# A minibinder for a BolA family transcriptional regulator

We begin with a 90-residue minibinder that lays its sheet against the target's strands and rests a helix on the target's helical face. The target is a BolA family transcriptional regulator from Pseudomonadota.

Target sequence: MMDQDVIKNAIIAAVPDAEVTILDPMNDGVHLQCVVIAPSLEQYSRVERQKLVNNSIKQYFDSGELHALGIKIKTK

Starting binder: NKKKSSLSIRIFKPKKNEEIGFRTLIIEIINLDDGKETTFTFYSDDDLTEEEKEEFLEFYIEQIKDRLGDKLTEEQEEFLKEEIKEFLFQ

This is the structural model for those sequences.
């Protein structure tokens, strides 16, 4: 099971004002959901926000350490 | 004339979490020749505009082609595109 703080820190490294909450609604440690709140992303379209956050953690999908992560992005 | 496919494709949609209110599409693909698993997790939400849904569709297809483009048959690619489109535009 991957350390969730690694995921959070990778996102924050790319989006320094991000507040990241990781949820495990299936209680299985592999099908995760994530809410990212980052006002700085307001300058980007919704798809560009998704691309930026996905790119920040792409290496963990590529390595297989991260199986599935649904990501919702809010700018409040 | 069609290439024999070595990919096993599984698709499921976790139920929408009412507290956070977004939908997820998960596509799990196993290469039967080497057992390697590739997983895609796609986001959608009820408040996306039609233009945004088209932008997400393009992004999701690019991700699939980037990781699996040379391993997909034309039929598999079209099947996945239709599943993603249905997920976004439902």
């Amino acid at each position: 099971m991957m350390d969730q703080d690694v995921i959070k820190n990778a996102i924050i490294a790319a989006v320094p004002d991000a507040e990241v909450t990781i949820l495990d609604p299936m209680n299985d440690g592999v099908h995760l959901q994530c809410v990212v709140i980052a006002p700085s992303l307001e300058q980007y379209s919704r798809v560009e926000r998704q691309k930026l956050v996905n790119n920040s953690i792409k290496q963990y999908f590529d390595s297989g350490e991260l199986h599935a992560l649904g990501i919702k992005i809010k700018t409040k | 004339n069609k290439k024999k496919s070595s990919l096993s494709i599984r698709i499921f949609k976790p139920k929408k979490n009412e507290e956070i209110g977004f939908r997820t599409l998960i596509i799990e693909i196993i290469n039967l020749d080497d057992g390697k698993e590739t997983t895609f997790t796609f986001y959608s939400d009820d408040d996306l505009t039609e233009e945004e849904k088209e932008e997400f569709l393009e992004f999701y297809i690019e991700q699939i082609k980037d990781r699996l483009g040379d391993k997909l048959t034309e039929e598999q690619e079209e099947f996945l595109k239709e599943e993603i489109k249905e997920f976004l535009f439902q």

On the sheet side, binder Phe22 touches target Gln33 and the stretch from Gly70 to Lys72. On the helix side, binder Phe56 and Phe59 cover target Val47 and Gln50. Between them, an acidic binder loop meets target Arg46 and Lys72.

Every structure and outcome here comes from computation, not measurement. Replacements are always in the binder, and the partners they touch belong to the target.

## Round 1: p.Ile20Tyr, p.Glu28Asp, p.Asp45Glu

Ile20 starts against target Leu23 and Val35, Glu28 hydrogen-bonds to His31 and His67, and Asp45 pairs with Lys72. We alter all three, and the predicted grip tightens.

Tyr20 keeps both partners, Asp28 loses steady contact, and Glu45 reaches Arg46 as well as Lys72. The longer acid may help by bridging two positive charges, though we cannot separate the effects. All three carry forward.

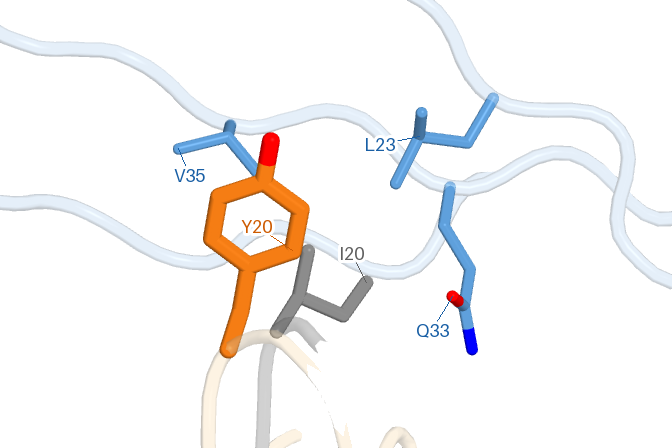
Here is p.Ile20Tyr, old side chain gray and new orange, with target Leu23, Gln33 and Val35 in blue. In every panel, a dashed line is a polar contact in that particular model; the text follows the consensus of the predictions, so the two can differ.

## Round 2: p.Thr41Val, p.Asp47Asn, p.Phe56Met

Thr41 touches target Leu69 and Gly70, Asp47 pairs with Arg46, and Phe56 covers Arg46, Val47 and Gln50. Built into the best design so far, these replacements greatly loosen predicted binding.

Val41 keeps its partners, but Asn47 disengages and Met56 holds only Val47. Thinner coverage of the target helix is a plausible cause.

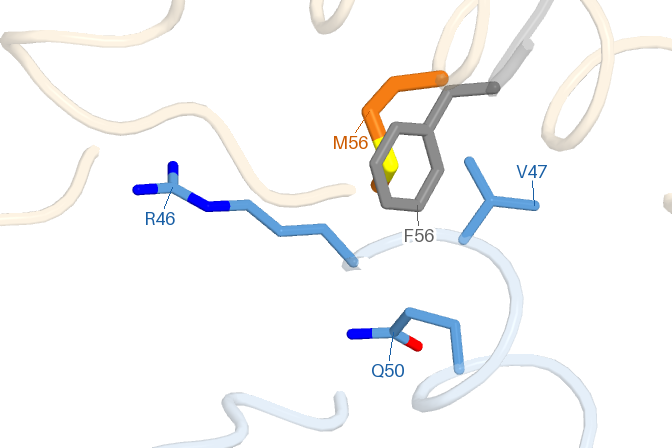
We see p.Phe56Met beside target Arg46, Val47 and Gln50.

## Round 3: p.Asp47Arg, p.Leu48Met, p.Asp66Gln

Asp47 and Leu48 both engage target Arg46, while Asp66 pairs with Lys58. This variant is expected to bind far more weakly than the best design so far.

Met48 loses contact and Gln66 only grazes Lys58. Arg47 brings positive charge close to Arg46 and Lys72, so repulsion probably contributes.

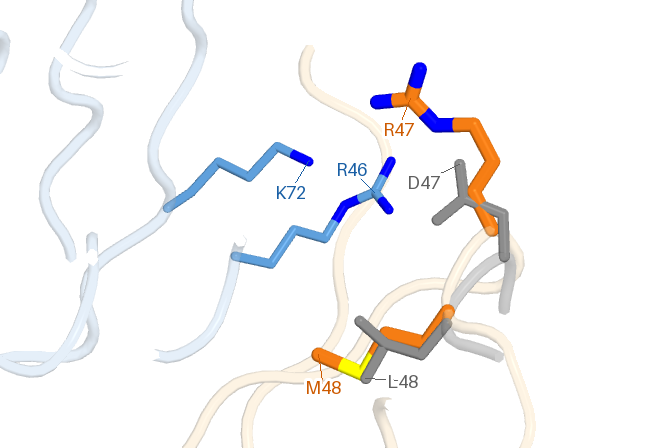
Target Arg46 and Lys72 appear with p.Asp47Arg and p.Leu48Met.

## Round 4: p.Thr39Pro, p.Tyr43Ile, p.Glu52Asp, p.Glu55Gln

Thr39 hydrogen-bonds to target His67, Tyr43 engages Arg46 and Gln50, Glu52 pairs with Arg46, and Glu55 touches Val47. With these four altered, the modelled grip tightens.

Pro39 nestles among Val30, His31, His67 and Ala68, and Ile43 lies on Gly70 and Ile71. Asp52 touches Arg46 without a salt bridge, and Gln55 stays on Val47. Binder Asp28 also gains a hydrogen bond to His31. Compact nonpolar packing may outweigh the lost polar bonds. We carry all four forward.

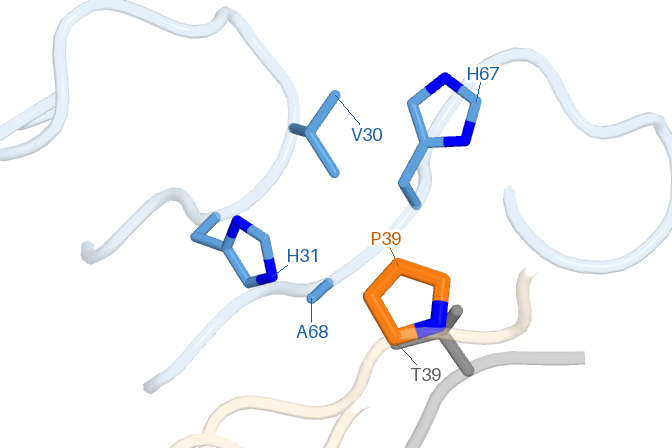
We see p.Thr39Pro among target Val30, His31, His67 and Ala68.

## Round 5: p.Asn17Ile, p.Leu48Asp, p.Phe59His, p.Gln63Thr

Asn17 grazes target Leu23 and Gln33, and Leu48 touches Arg46. Phe59 spans Val47, Gln50, Lys51 and Asn54, and Gln63 hydrogen-bonds to Asn54. Together, the replacements sharply loosen predicted binding.

Ile17 settles on Gln33 and Asp48 pairs with Arg46, but His59 keeps only Val47 and Lys51, and Thr63 disengages. An added salt bridge apparently cannot repay the lost packing.

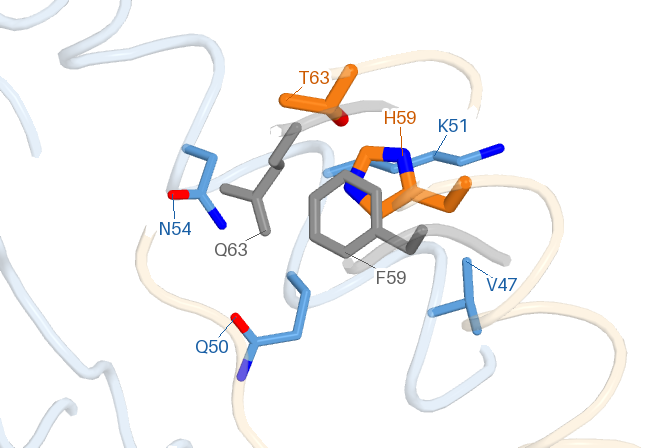
Target Val47, Gln50, Lys51 and Asn54 appear with p.Phe59His and p.Gln63Thr.

## Round 6: p.Phe22Tyr, p.Thr41Val, p.Phe59Tyr

Phe22 rests on target Gln33 and Lys72, Thr41 on Gly70, and Phe59 on the helix. We expect binding on par with the best design so far.

Tyr22 adds a hydrogen bond to Gln33, Tyr59 adds one to Asn54, and Val41 gains His31 and Ala68. Packing lost elsewhere, including on target Leu23, may offset this. We stay with the round 4 design.

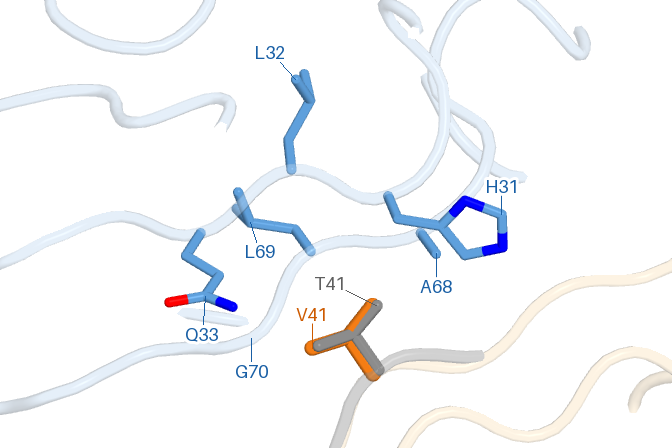
Here is p.Thr41Val near target His31, Ala68 and Gly70.

## Round 7: p.Phe22Tyr, p.Ile30Leu, p.Phe59Tyr

The same two rings change, now alongside Ile30, which has no lasting target partner. The predicted grip stays about as it was.

Both hydroxyls make their hydrogen bonds again, and Leu30 remains uninvolved. Why no gain? Perhaps those bonds merely replace bonds to water. Nothing carries forward.

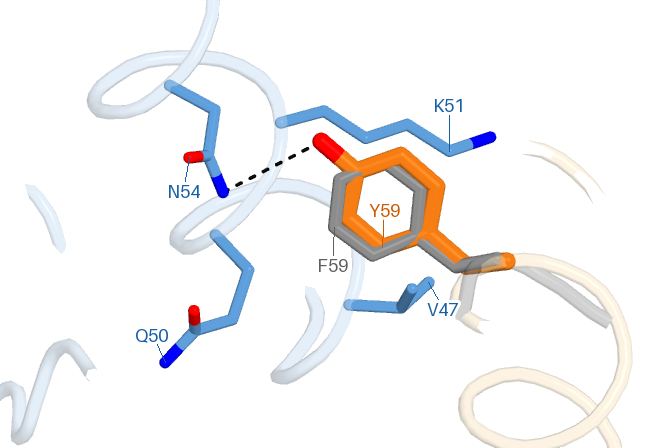
We see p.Phe59Tyr beside target Val47, Gln50, Lys51 and Asn54.

## Round 8: p.Phe22Ile, p.Leu48Arg, p.Phe56Asn, p.Gln63Met

Phe22 covers target Gln33 and Lys72, Leu48 and Phe56 share Arg46, and Gln63 bonds to Asn54. Introduced together, these replacements greatly loosen computed binding.

Ile22 keeps only Lys72, Asn56 and Met63 disengage, and Arg48 sits near Arg46. Lost aromatic packing and charge repulsion are both plausible causes.

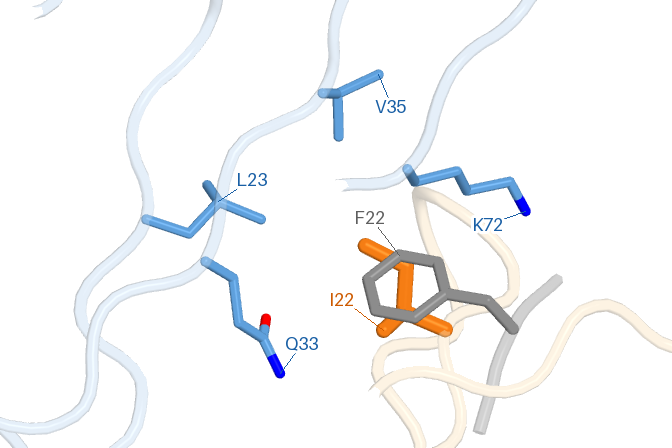
Here is p.Phe22Ile near target Leu23, Gln33, Val35 and Lys72.

## Round 9: p.Phe22Pro, p.Thr41Ser, p.Asp66Pro

Phe22 lies on target Gln33 and Lys72, Thr41 touches Gly70, and Asp66 pairs with Lys58. We expect this variant to bind far more weakly.

Pro22 and Ser41 merely brush the target, and Pro66 lets go. Proline lacks a backbone amide hydrogen, so at these sites it may also unsettle the binder's strand and helix.

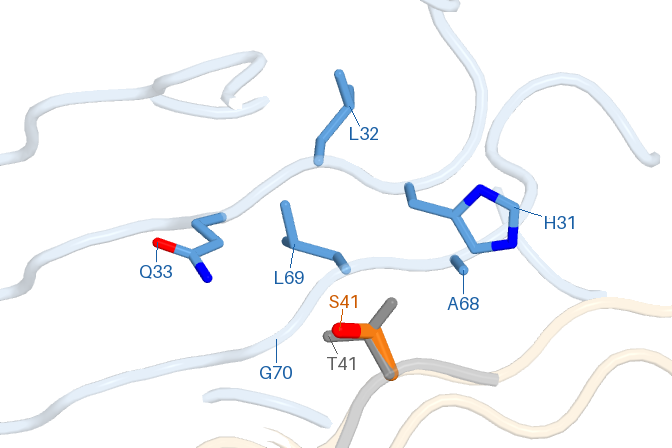
Target Leu32, Ala68, Leu69 and Gly70 appear with p.Thr41Ser.

## Round 10: p.Tyr20Arg, p.Glu45Ala, p.Arg67Leu

Tyr20 covers target Leu23 and Val35, Glu45 bridges Arg46 and Lys72, and Arg67 hydrogen-bonds to the backbone of His67. We alter these, and the predicted grip slackens greatly.

All those interactions vanish. Arg20 only skims Pro25, and Leu67 skims Phe61 and Asp62. Arginine probably suits the nonpolar patch poorly, and alanine offers the basic pair no countercharge.

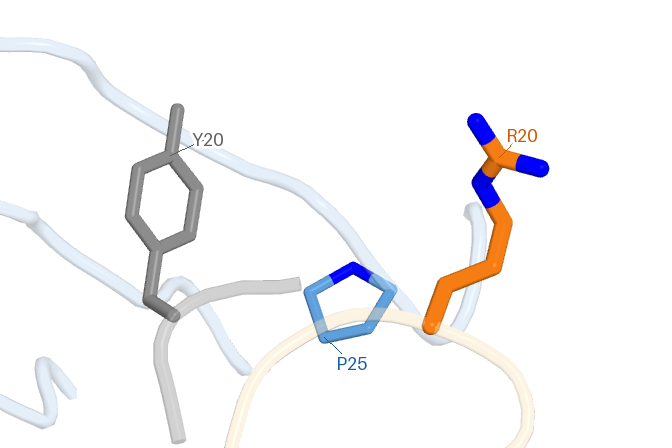
We see p.Tyr20Arg near target Pro25, with the old binder overlaid on the new pose.

## Round 11: p.Phe22Tyr, p.Asp28Gly, p.Asp52Glu, p.Gln55Phe

Phe22 touches target Gln33 and Lys72, Asp28 bonds to His31, Asp52 meets Arg46, and Gln55 meets Val47. In combination, the replacements sharply loosen modelled binding.

Tyr22 and Phe55 keep their partners, but Gly28 loses His31, Glu52 scarcely meets Arg46, and binder Glu45 loses its bridge to Arg46. Since Tyr22 is tolerated in earlier rounds, suspicion falls on the other three.

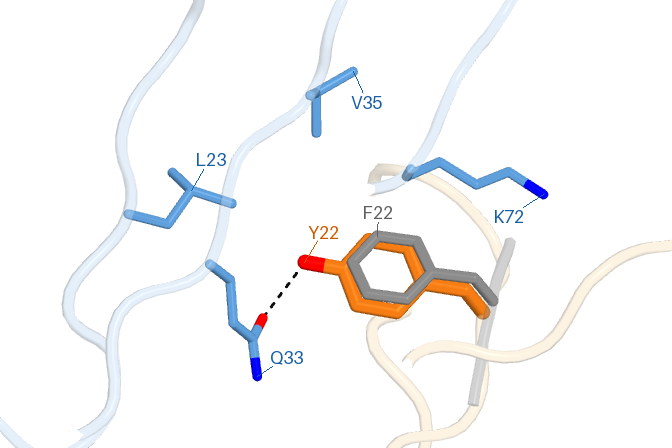
Here is p.Phe22Tyr near target Leu23, Gln33, Val35 and Lys72.

## Round 12: p.Gly21Gln, p.Phe22His, p.Gln55His, p.Arg67Tyr

Gly21 grazes target Lys72, Phe22 covers Lys72 and Gln33, Gln55 touches Val47, and Arg67 bonds to His67. Binding is expected to be far weaker than for the best design so far.

Tyr67 both bonds to and leans on His67, His55 keeps Val47, and Gln21 finds no partner. But His22 loses Gln33, and binder Tyr20 leaves Leu23 and Val35 for Pro25, which may explain the drop.

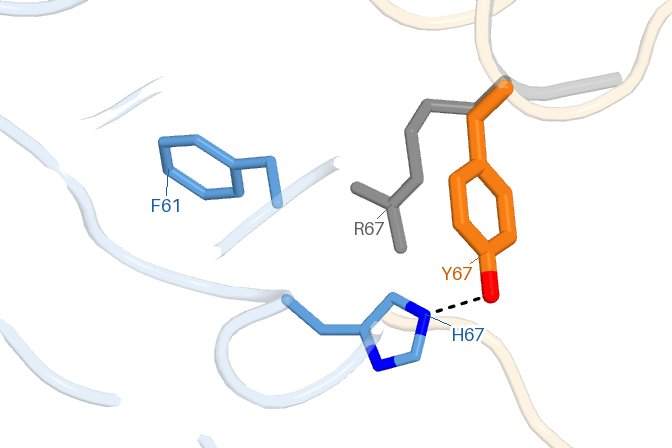
Target Phe61 and His67 appear with p.Arg67Tyr.

## Round 13: p.Gln55Asn, p.Phe56His, p.Phe59His, p.Arg67Lys

Gln55, Phe56 and Phe59 surround target Val47, both rings reach Gln50, and Arg67 bonds to His67. Altering them loosens the predicted grip.

Val47 stays covered and His59 bonds to Asn54, but neither histidine reaches Gln50, and Lys67 loses the backbone bond. Smaller, more polar rings seem to cover this helix less well.

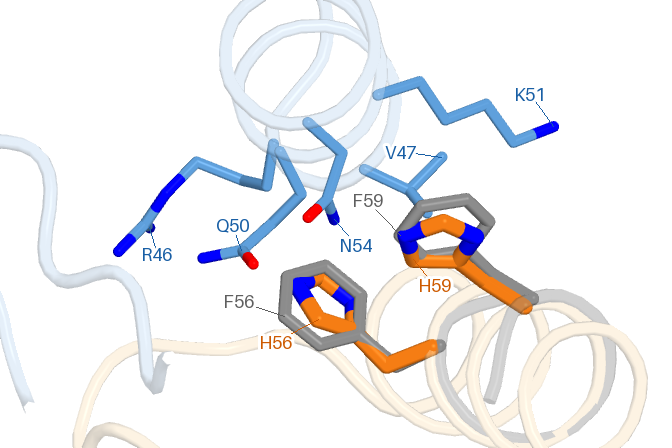
We see p.Phe59His and p.Phe56His along target Arg46, Val47, Gln50, Lys51 and Asn54.

## Round 14: p.Tyr20Met, p.Phe22Met, p.Leu48Ile, p.Asp52Tyr

Tyr20 and Phe22 cover the target's strands, while Leu48 and Asp52 touch its Arg46. Placed in the best design so far, these replacements greatly weaken computed binding.

Both methionines contact Lys72, giving up Leu23, Gln33 and Val35. Ile48 only brushes Arg46, while Tyr52 touches Ser45 and Arg46. Flexible chains may be poor substitutes for flat rings here.

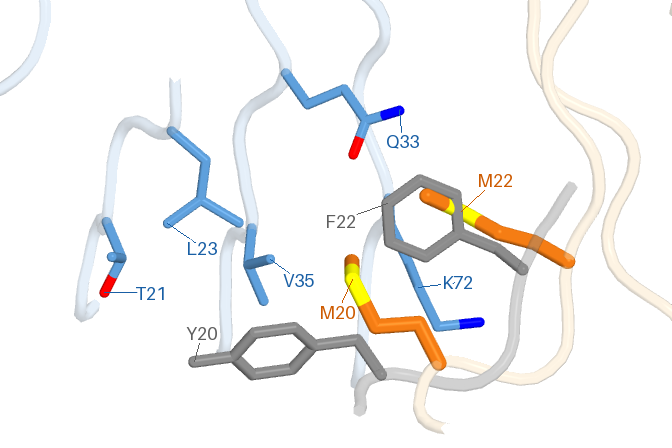
Target Leu23, Gln33, Val35 and Lys72 appear with p.Tyr20Met and p.Phe22Met.

## Round 15: p.Thr41Leu, p.Phe56Leu, p.Gln63Ser

Thr41 touches target Gly70, Phe56 spans Arg46, Val47 and Gln50, and Gln63 bonds to Asn54. We expect roughly unchanged binding.

Leu56 keeps all three partners, suggesting that nonpolar coverage matters more here than aromaticity. Leu41 adds His31 and Gln33, while Ser63 disengages. This set is not kept.

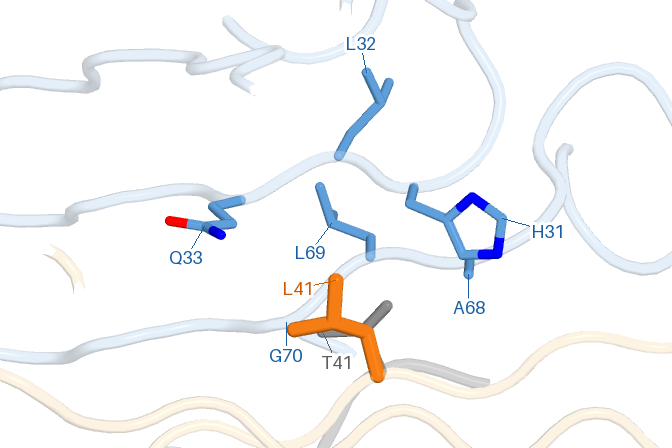
Here is p.Thr41Leu near target His31, Gln33 and Gly70.

## Round 16: p.Ile26Phe, p.Asp47Ile, p.Phe56Tyr

Ile26 touches target His31, Asp47 pairs with Arg46, and Phe56 lies on the helix. We change all three, and the modelled grip holds about level.

Phe26 adds Pro25 and Met26, and Tyr56 retains the old ring's partners. Both salt bridges to Arg46 disappear, so the extra packing may be compensating. The round 4 design remains our base.

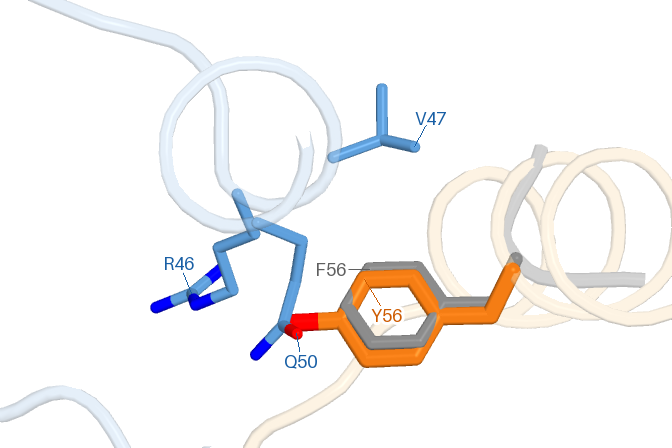
We see p.Phe56Tyr beside target Arg46, Val47 and Gln50.

## Round 17: p.Pro39Leu, p.Phe40Trp, p.Phe59Arg

Pro39 sits among target Val30, His31, His67 and Ala68, Phe40 grazes Ala68, and Phe59 spans the helix. Together, the replacements sharply loosen predicted binding.

Trp40 still only grazes Ala68, Leu39 keeps just His67, and Arg59 just Lys51. Eroding two separate patches probably accounts for the loss.

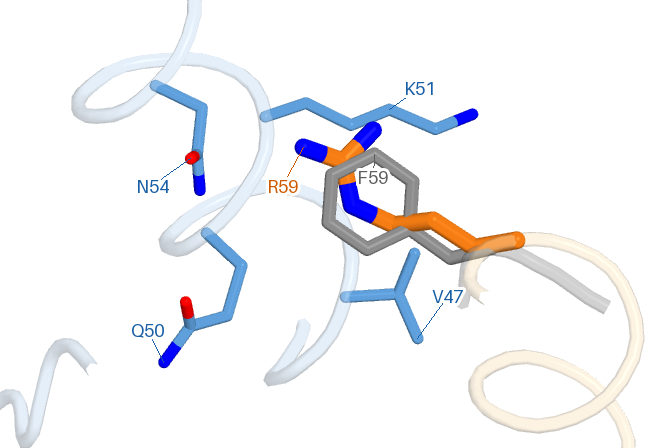
Target Val47, Gln50, Lys51 and Asn54 appear with p.Phe59Arg.

## Round 18: p.Tyr20Lys, p.Phe56Trp, p.Phe59Thr, p.Asp66Ser

Tyr20 covers target Leu23 and Val35, both phenylalanines lie on the helix, and Asp66 pairs with Lys58. This variant is expected to bind far more weakly.

Trp56 preserves its site's contacts, but Lys20 loses Leu23, Thr59 hardly reaches the helix, and Ser66 lets go. A larger ring at position 56 apparently cannot make up for those losses.

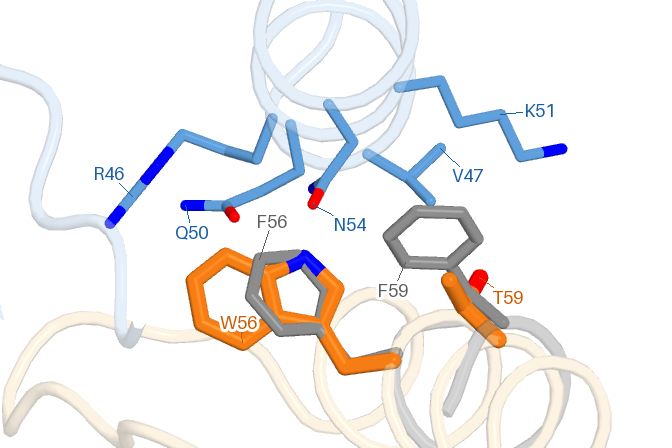
We see p.Phe56Trp and p.Phe59Thr along target Arg46, Val47, Gln50, Lys51 and Asn54.

## What this target wants

The best design overall comes from round 4 and is predicted to bind far better than the start. It carries p.Ile20Tyr, p.Glu28Asp, p.Thr39Pro, p.Tyr43Ile, p.Asp45Glu, p.Glu52Asp and p.Glu55Gln.

Final binder: NKKKSSLSIRIFKPKKNEEYGFRTLIIDIINLDDGKETPFTFISEDDLTEEDKEQFLEFYIEQIKDRLGDKLTEEQEEFLKEEIKEFLFQ

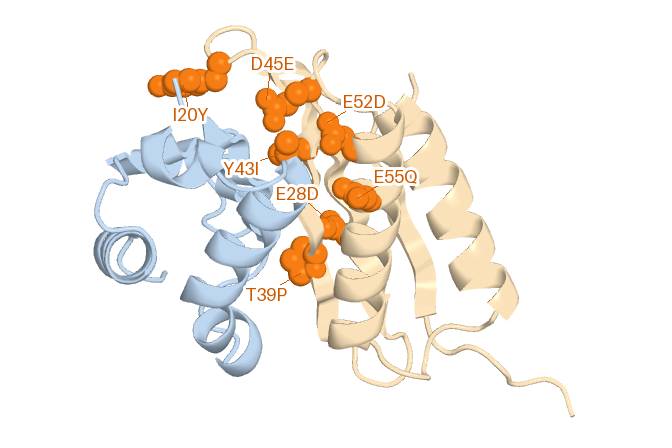
The final complex shows the target in pale blue and the binder in pale orange, with changed side chains as orange spheres.

Because replacements always arrive in groups, our lessons about single positions are inferences. Against the target's strands, the predictions favor tyrosine at binder position 20, over Leu23 and Val35, and phenylalanine or tyrosine at 22, over Gln33 and Lys72. They also favor compact nonpolar residues, binder Pro39 and Ile43, while position 41 accepts threonine, valine or leucine.

Against the target's helix, they favor phenylalanine, tyrosine or leucine at binder position 56, and phenylalanine or tyrosine at 59. Between the two surfaces they favor an acidic loop, with binder Glu45 reaching target Arg46 and Lys72 and binder Leu48 resting on Arg46, although the acid at 47 can be traded away.

What the predictions disfavor is positive charge at binder positions 20, 47, 48 or 59, proline at 22 or 66, and small or strongly polar side chains in place of the rings at 22, 56 and 59.